Fitting a nanobody to the loops of an HTH HARE-type domain

A surface that mixes aromatic rings with acidic and basic side chains asks two things of a binder: cover the greasy patches, and leave no charge buried without a partner. That is the problem at this loop-rich site on an HTH HARE-type domain-containing protein from Rubritalea.

The target sequence is: MKPLEIAKTVLEAKGGFLHFNDIATLAHEMQLCSEYELSDLPTLLSGALSKEVKTKKPVFSRIKDGKGGYEKGIYRLKKSQRFPKSGWGESPRGT

The starting nanobody is: QVQLVETGGGLVQPGGSLRLSCAASGFTFSLADMGWARQVPGKGLEWVSYIDLDGDIYYQDSVKGRFTISRDNAKSTVYLQMNSLKPEDTAVYYCATWYIDPGTGRPAVSWGQGTQVTVSS

Folding the sequences together gives this model.
Amino acid sequence: MKPLEIAKTVLEAKGGFLHFNDIATLAHEMQLCSEYELSDLPTLLSGALSKEVKTKKPVFSRIKDGKGGYEKGIYRLKKSQRFPKSGWGESPRGT
Amino acid sequence: QVQLVETGGGLVQPGGSLRLSCAASGFTFSLADMGWARQVPGKGLEWVSYIDLDGDIYYQDSVKGRFTISRDNAKSTVYLQMNSLKPEDTAVYYCATWYIDPGTGRPAVSWGQGTQVTVSS
Repeated sequence: MKPLEIAKTVLEAKGGFLHFNDIATLAHEMQLCSEYELSDLPTLLSGALSKEVKTKKPVFSRIKDGKGGYEKGIYRLKKSQRFPKSGWGESPRGT
Repeated sequence: QVQLVETGGGLVQPGGSLRLSCAASGFTFSLADMGWARQVPGKGLEWVSYIDLDGDIYYQDSVKGRFTISRDNAKSTVYLQMNSLKPEDTAVYYCATWYIDPGTGRPAVSWGQGTQVTVSS
């Protein structure tokens, strides 16, 4: 799968917003990439996502940091279902 | 430290209403996604409703039209208005947050301790 397709699939499944390193780890856990692809995936995601958010009609967005910039390396889907599936991690007992 | 404190649970008759509140602290609330999940005894956890940092709202189909989620960023509080309650809505309701950890700068999740909602005649 192409990096942006991977990122979209991961963010749709997990909801919310993710750092591109976490997108890569989750993509491998979800079997969206081979282990040969995993070593380069964070770099490919960072490059592809940083370009995509600057396009005319982006699918992804960044989160404003309140200081005129953005939270580093964190991306989300701009207008998607963000209903948290199993991907919010720990159960209520696992705080 | 992140804290989520749920209030407003209780015992109510079918057709009744409850309003749940979740007071949050320890993170930048306006940059967090907030949600409600519930757990029926002996069954798994299921998501009920979710409101993101932009105010966009999502509901599970079984509660749509009956439940309303809202947030007040000034009070760092998320609400769940539950109307037309049914016995199958009986569960422990948990507040949850997807937030940016101020210590790491990375997204993290946290959950409240839960509040019991019982719908019975």

All structures and outcomes here come from computer prediction, and none from experiment. Numbering runs sequentially along each chain, without an antibody scheme. A script picks the replacements, always in the nanobody, and each design is compared with the incumbent, the best so far.

What happens with Asp33 to Tyr, Ile57 to Thr, Trp98 to Gln and Pro102 to Tyr? Predicted affinity rises, and all four carry forward. In CDR1, Tyr33 keeps the aspartate's contacts with the target's Phe17 and Trp88 and adds Gly16, plausibly suiting those rings better than a charge does. In CDR3, Gln98 preserves a hydrogen bond to the target's Phe17 backbone, while Tyr102 gains one to its Glu71. Thr57 makes no lasting contact.

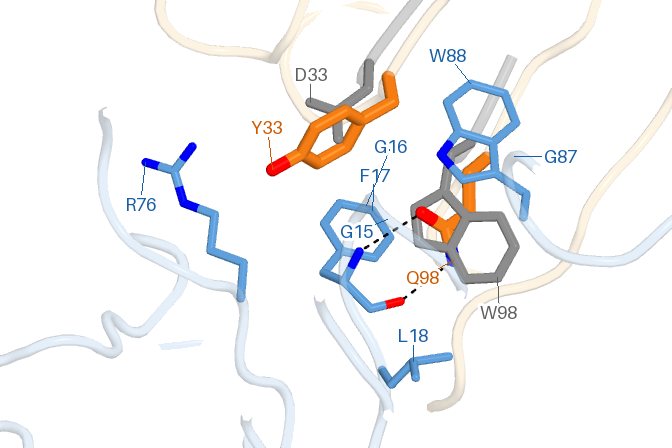
Trp98 to Gln and Asp33 to Tyr near the target's Gly16, Phe17 and Trp88, with old side chains gray, new ones orange and target residues blue. In every panel, a dashed line is a polar contact in that particular model; the discussion ignores those that don't recur across predictions.

How about Tyr58 to Asn, Ile100 to Phe and Tyr102 to Met? Predicted affinity falls sharply, and no reliable pose emerges. Ile100 sits against the target's Phe17, Glu71 and Ile74, where a ring may be too bulky, and methionine lacks the hydroxyl that Tyr102 offers Glu71.

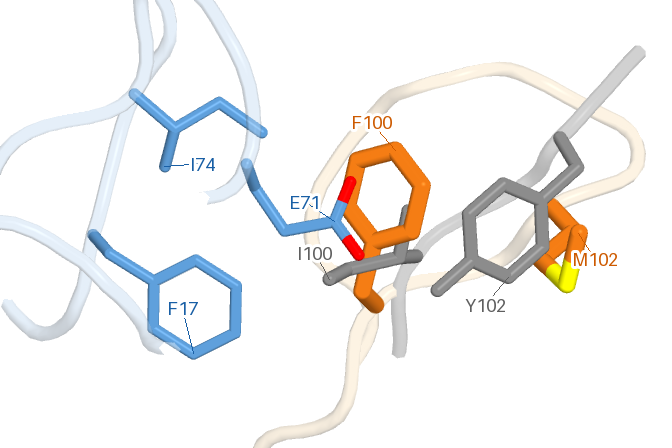
Ile100 to Phe and Tyr102 to Met, with the target's Phe17, Glu71 and Ile74.

What follows from Asp54 to Tyr, Tyr59 to Met and Ile100 to Arg? The set is predicted to be severely damaging, leaving the pose uncertain. Tyrosine cannot keep CDR2's salt bridge to the target's Arg76, and Arg100 brings charge to a largely hydrophobic spot.

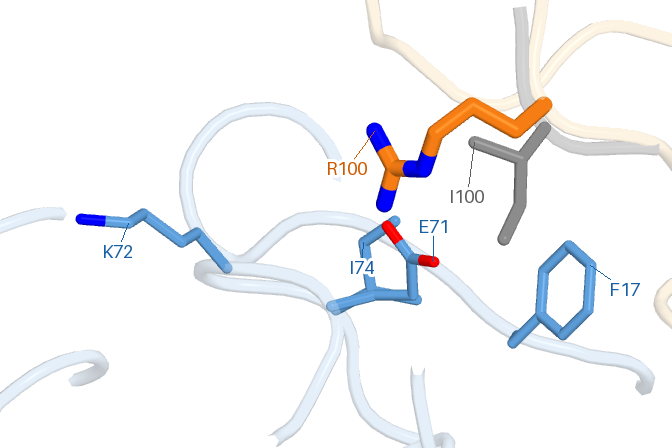
Ile100 to Arg, overlaid on the incumbent's pose, near the target's Phe17, Glu71 and Ile74.

Where do Tyr33 to Asp, Gln98 to Glu and Pro107 to Ala lead? To a steep fall in predicted affinity, without a trustworthy structure. Two acids beside the target's Phe17 and Trp88 may be costly to bury, and alanine offers less than Pro107 to its Phe17, Leu18 and Ile74.

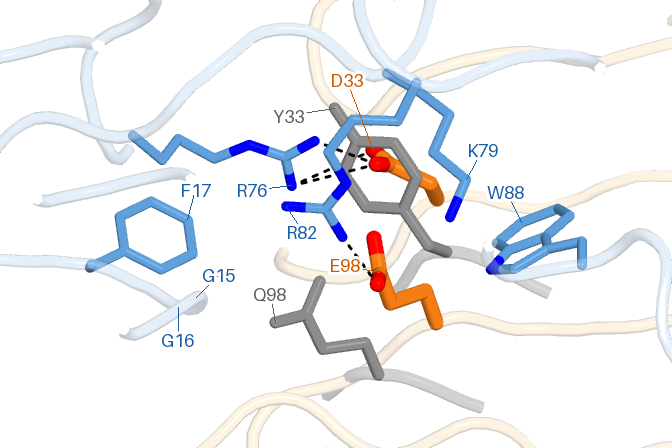
Gln98 to Glu and Tyr33 to Asp, with the target's Phe17 and Trp88.

And Gly35 to Ser, Leu53 to Ile and Tyr99 to Leu? Predicted affinity falls a long way, and the model cannot place the nanobody confidently. Leu53 rests on the target's Phe17, Ile63 and Arg76, so its branching may matter. The other positions only graze the target, and the contacts offer no clear explanation.

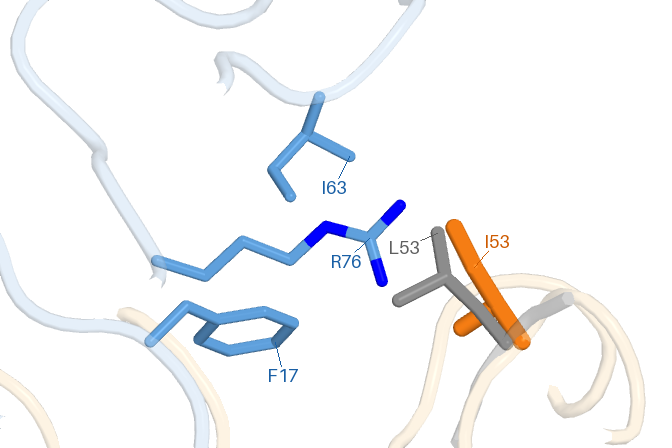
Leu53 to Ile, overlaid on the incumbent's pose, beside the target's Phe17, Ile63 and Arg76.

What do Tyr50 to Val, Gln98 to Tyr and Arg106 to His do? They are predicted to be very damaging, with no dependable pose. Valine removes a ring from the target's Phe83 and Trp88, and histidine is unlikely to sustain the salt bridge to its Asp22. Bulk alone is a weak case against Tyr98, since the start has tryptophan there.

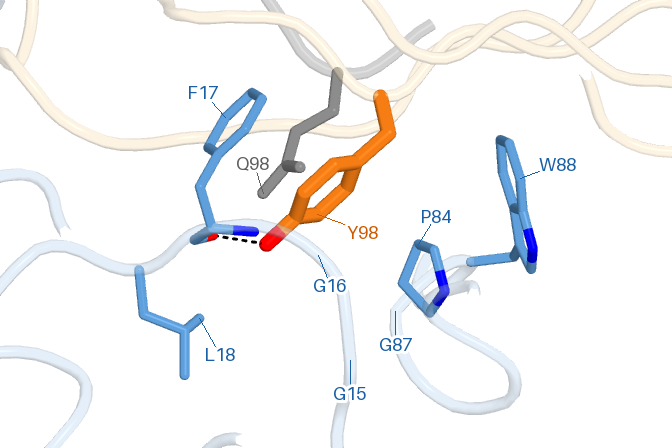
Gln98 to Tyr among the target's Gly16, Phe17 and Trp88.

How does a design with Asp52 to Gln, Tyr58 to Leu and Val109 to Asn fare? Its predicted affinity falls sharply. Leu58 adds contacts with the target's Arg82 and Phe83, and Asn109 hydrogen-bonds to its Gly87 backbone. But the nanobody's Leu53 and Asp54 both lose the target's Arg76, perhaps because neighboring Gln52 disturbs CDR2. New contacts need not repay a lost salt bridge.

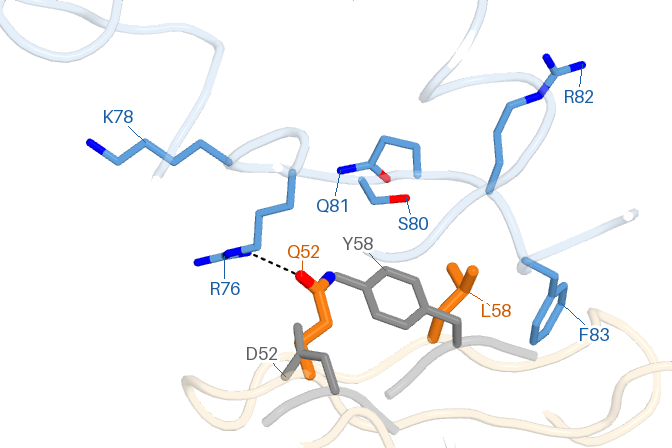
Tyr58 to Leu and Asp52 to Gln, with the target's Arg76, Gln81, Arg82 and Phe83.

What about Ala96 to Ser, Ile100 to Val and Arg106 to Leu? This combination is predicted to be advantageous and becomes the incumbent. Ser96 adds a hydrogen bond to the target's Trp88, and Val100 keeps isoleucine's partners. Leu106 still touches the target's His19 but gives up Asn21 and Asp22, while the nanobody's Tyr102 loses its partner. The new bond may help offset those losses.

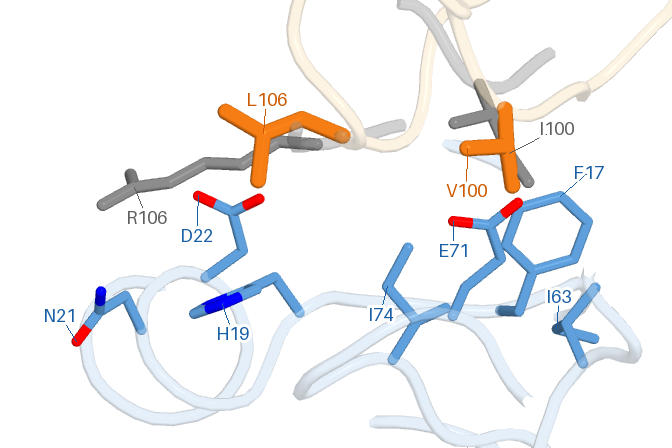
Ile100 to Val and Arg106 to Leu, with the target's Phe17, His19, Asp22 and Ile74.

What comes of Tyr50 to Phe, Tyr58 to Leu and Tyr99 to Asn? Predicted affinity falls heavily, and the pose is unresolved. Leucine cannot supply Tyr58's side-chain hydrogen bond to the target's Ser80 backbone. Phe50 retains a ring, so ring loss there cannot be the cause.

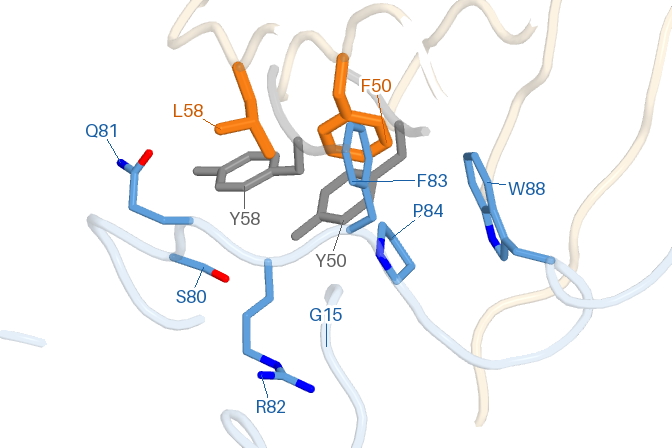
Tyr50 to Phe and Tyr58 to Leu near the target's Ser80, Phe83 and Trp88.

How do Asp54 to Gln, Gly105 to Arg and Pro107 to Lys play out? They are predicted to be highly damaging, with no credible placement. Gln54 lacks the charge to pair with the target's Arg76, and Lys107 puts a charge where proline meets its hydrophobic Phe17, Leu18 and Ile74.

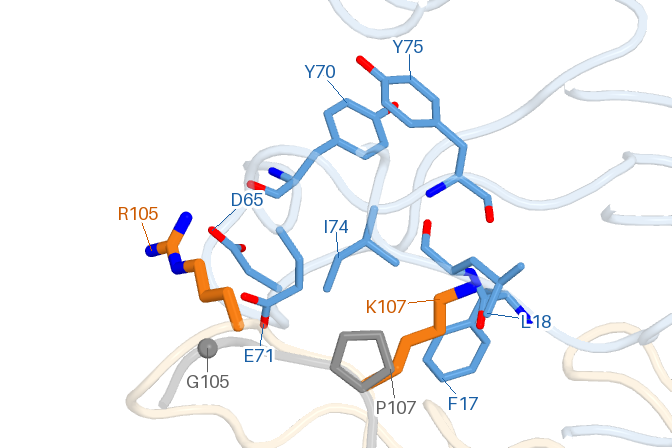
Pro107 to Lys and Gly105 to Arg, overlaid on the incumbent's pose, near the target's Phe17, Leu18 and Ile74.

What if the replacements are Tyr50 to Ile, Tyr99 to Asn and Gly105 to Thr? Predicted affinity falls far, and no firm pose remains. Isoleucine may cover the target's Phe83, Pro84 and Trp88 poorly, and losing glycine could strain CDR3.

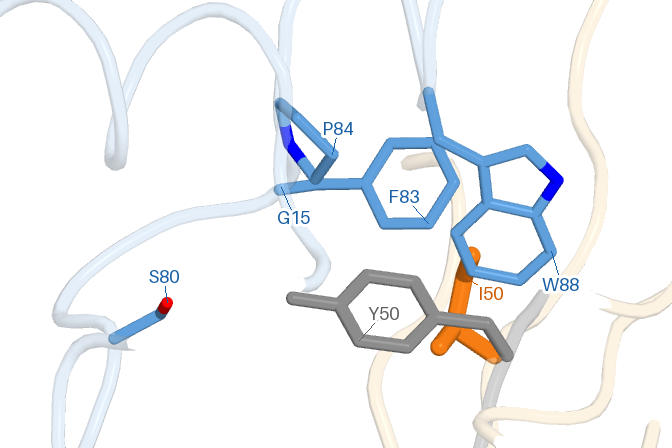
Tyr50 to Ile, overlaid on the incumbent's pose, beside the target's Phe83, Pro84 and Trp88.

What of Leu53 to Tyr, Asp54 to Asn, Thr104 to Ile and Pro107 to Ile? The result is a large fall in predicted affinity and an unreliable structure. Both CDR2 replacements alter partners of the target's Arg76. Ile107 stays hydrophobic but lacks proline's backbone constraint, which may help shape the loop.

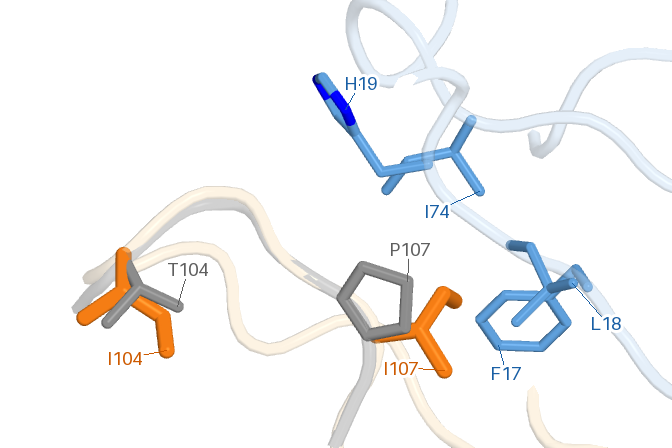
Pro107 to Ile and Thr104 to Ile, overlaid on the incumbent's pose, near the target's Phe17, Leu18 and Ile74.

How are Tyr50 to Leu, Asp56 to Gly, Tyr59 to Lys and Thr97 to Asp received? They are predicted to be severely damaging, leaving placement in doubt. Only Tyr50 has substantial contacts to lose, though Asp97 also puts an acid near the target's Trp88.

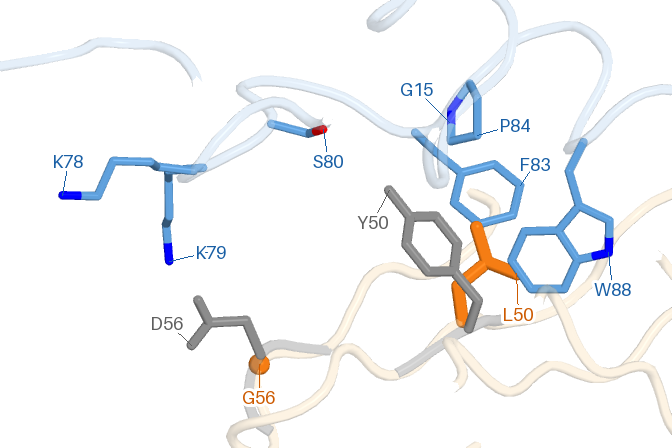
Tyr50 to Leu and Asp56 to Gly, overlaid on the incumbent's pose, with the target's Lys78, Lys79, Phe83 and Trp88.

What results from Leu31 to Lys, Val100 to Ile and Leu106 to Arg? Predicted affinity rises, giving a new incumbent. Where Leu31 touches the target's Lys64, Lys31 instead hydrogen-bonds to its Asp65 backbone and forms a salt bridge with Glu71. Arg106 regains the target's Asp22 and Tyr102 its Glu71, though the nanobody's Ser96 and Tyr58 lose their hydrogen bonds. Charge pairing plausibly contributes.

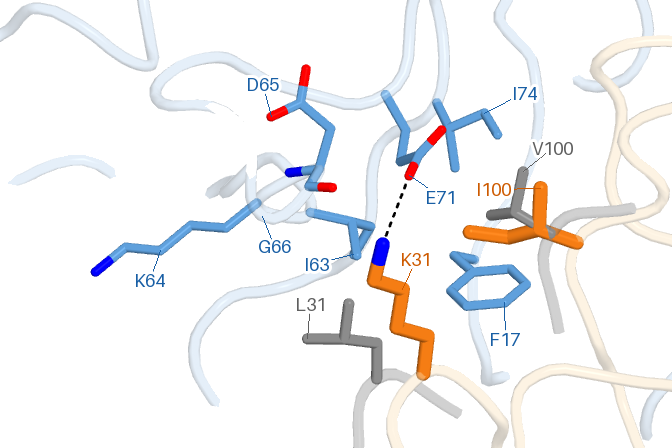
Val100 to Ile and Leu31 to Lys, with the target's Phe17, Asp65, Glu71 and Ile74.

And Ser96 to Asp, Tyr102 to Leu and Pro107 to Trp? Predicted affinity falls steeply, with no convincing pose. Asp96 places charge against the target's Trp88, Leu102 cannot hydrogen-bond to its Glu71, and Trp107 may crowd proline's niche.

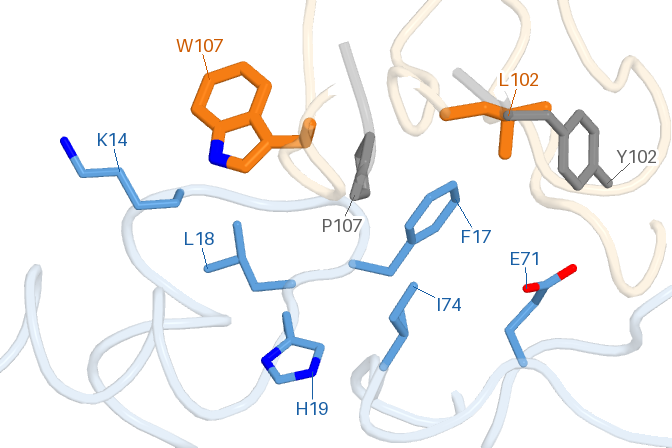
Pro107 to Trp and Tyr102 to Leu near the target's Phe17, Leu18 and Glu71.

What happens with Ser96 to Ala, Tyr102 to Arg and Gly103 to Ala? The set is predicted to be damaging. Ala96 still touches the target's Trp88, and position 103 stays clear of the interface. Despite its complementary charge, Arg102 does not take over tyrosine's contact with the target's Glu71, a plausible source of the loss.

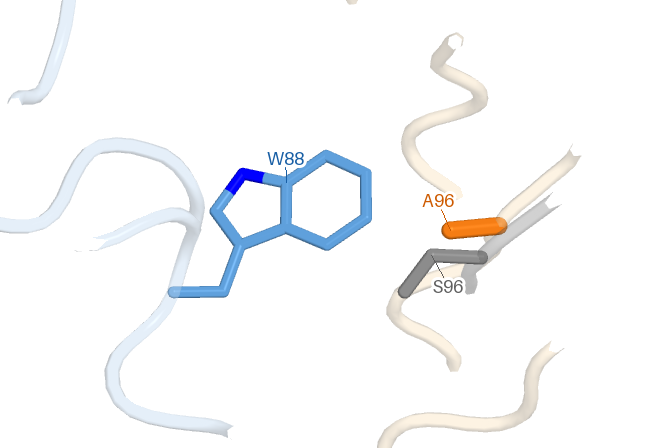
Ser96 to Ala beside the target's Trp88.

The best design overall is the incumbent with Lys31, which also differs from the start at Tyr33, Thr57, Ser96, Gln98 and Tyr102. Its predicted affinity is far higher than the start's, and its modelled interface carries moderate confidence.

Its sequence is: QVQLVETGGGLVQPGGSLRLSCAASGFTFSKAYMGWARQVPGKGLEWVSYIDLDGDTYYQDSVKGRFTISRDNAKSTVYLQMNSLKPEDTAVYYCSTQYIDYGTGRPAVSWGQGTQVTVSS

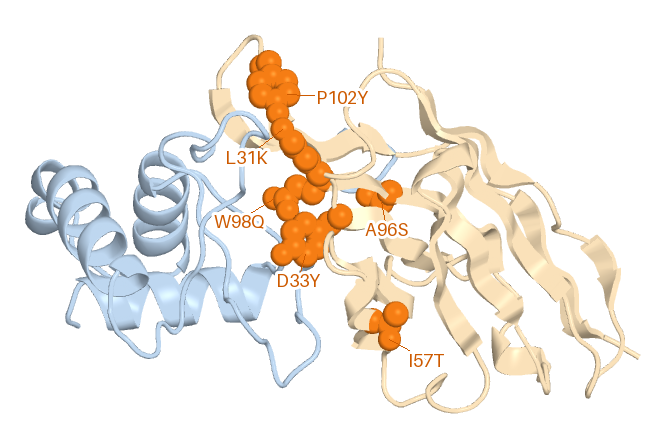
The final complex, target pale blue and nanobody pale orange, with side chains that differ from the start as orange spheres.

Because replacements come in groups, no single one is proven. Still, the predictions favor covering the target's Phe17, Phe83 and Trp88 with uncharged nanobody residues: aromatic Tyr33, Trp47, Tyr50 and Tyr58, hydrogen-bonding Gln98, and a small side chain at 96. Against the target's Phe17 and Ile74, they favor Pro107 and isoleucine or valine at 100.

Around that core, the predictions favor Leu53 and acidic Asp54 for the target's Arg76, and basic Lys31 and hydrogen-bonding Tyr102 for its Glu71. Arg106 pairs with the target's Asp22, though one improved design does without it. They argue against adding charge to the hydrophobic patches, enlarging position 100, or replacing Tyr50, Asp54 or Pro107.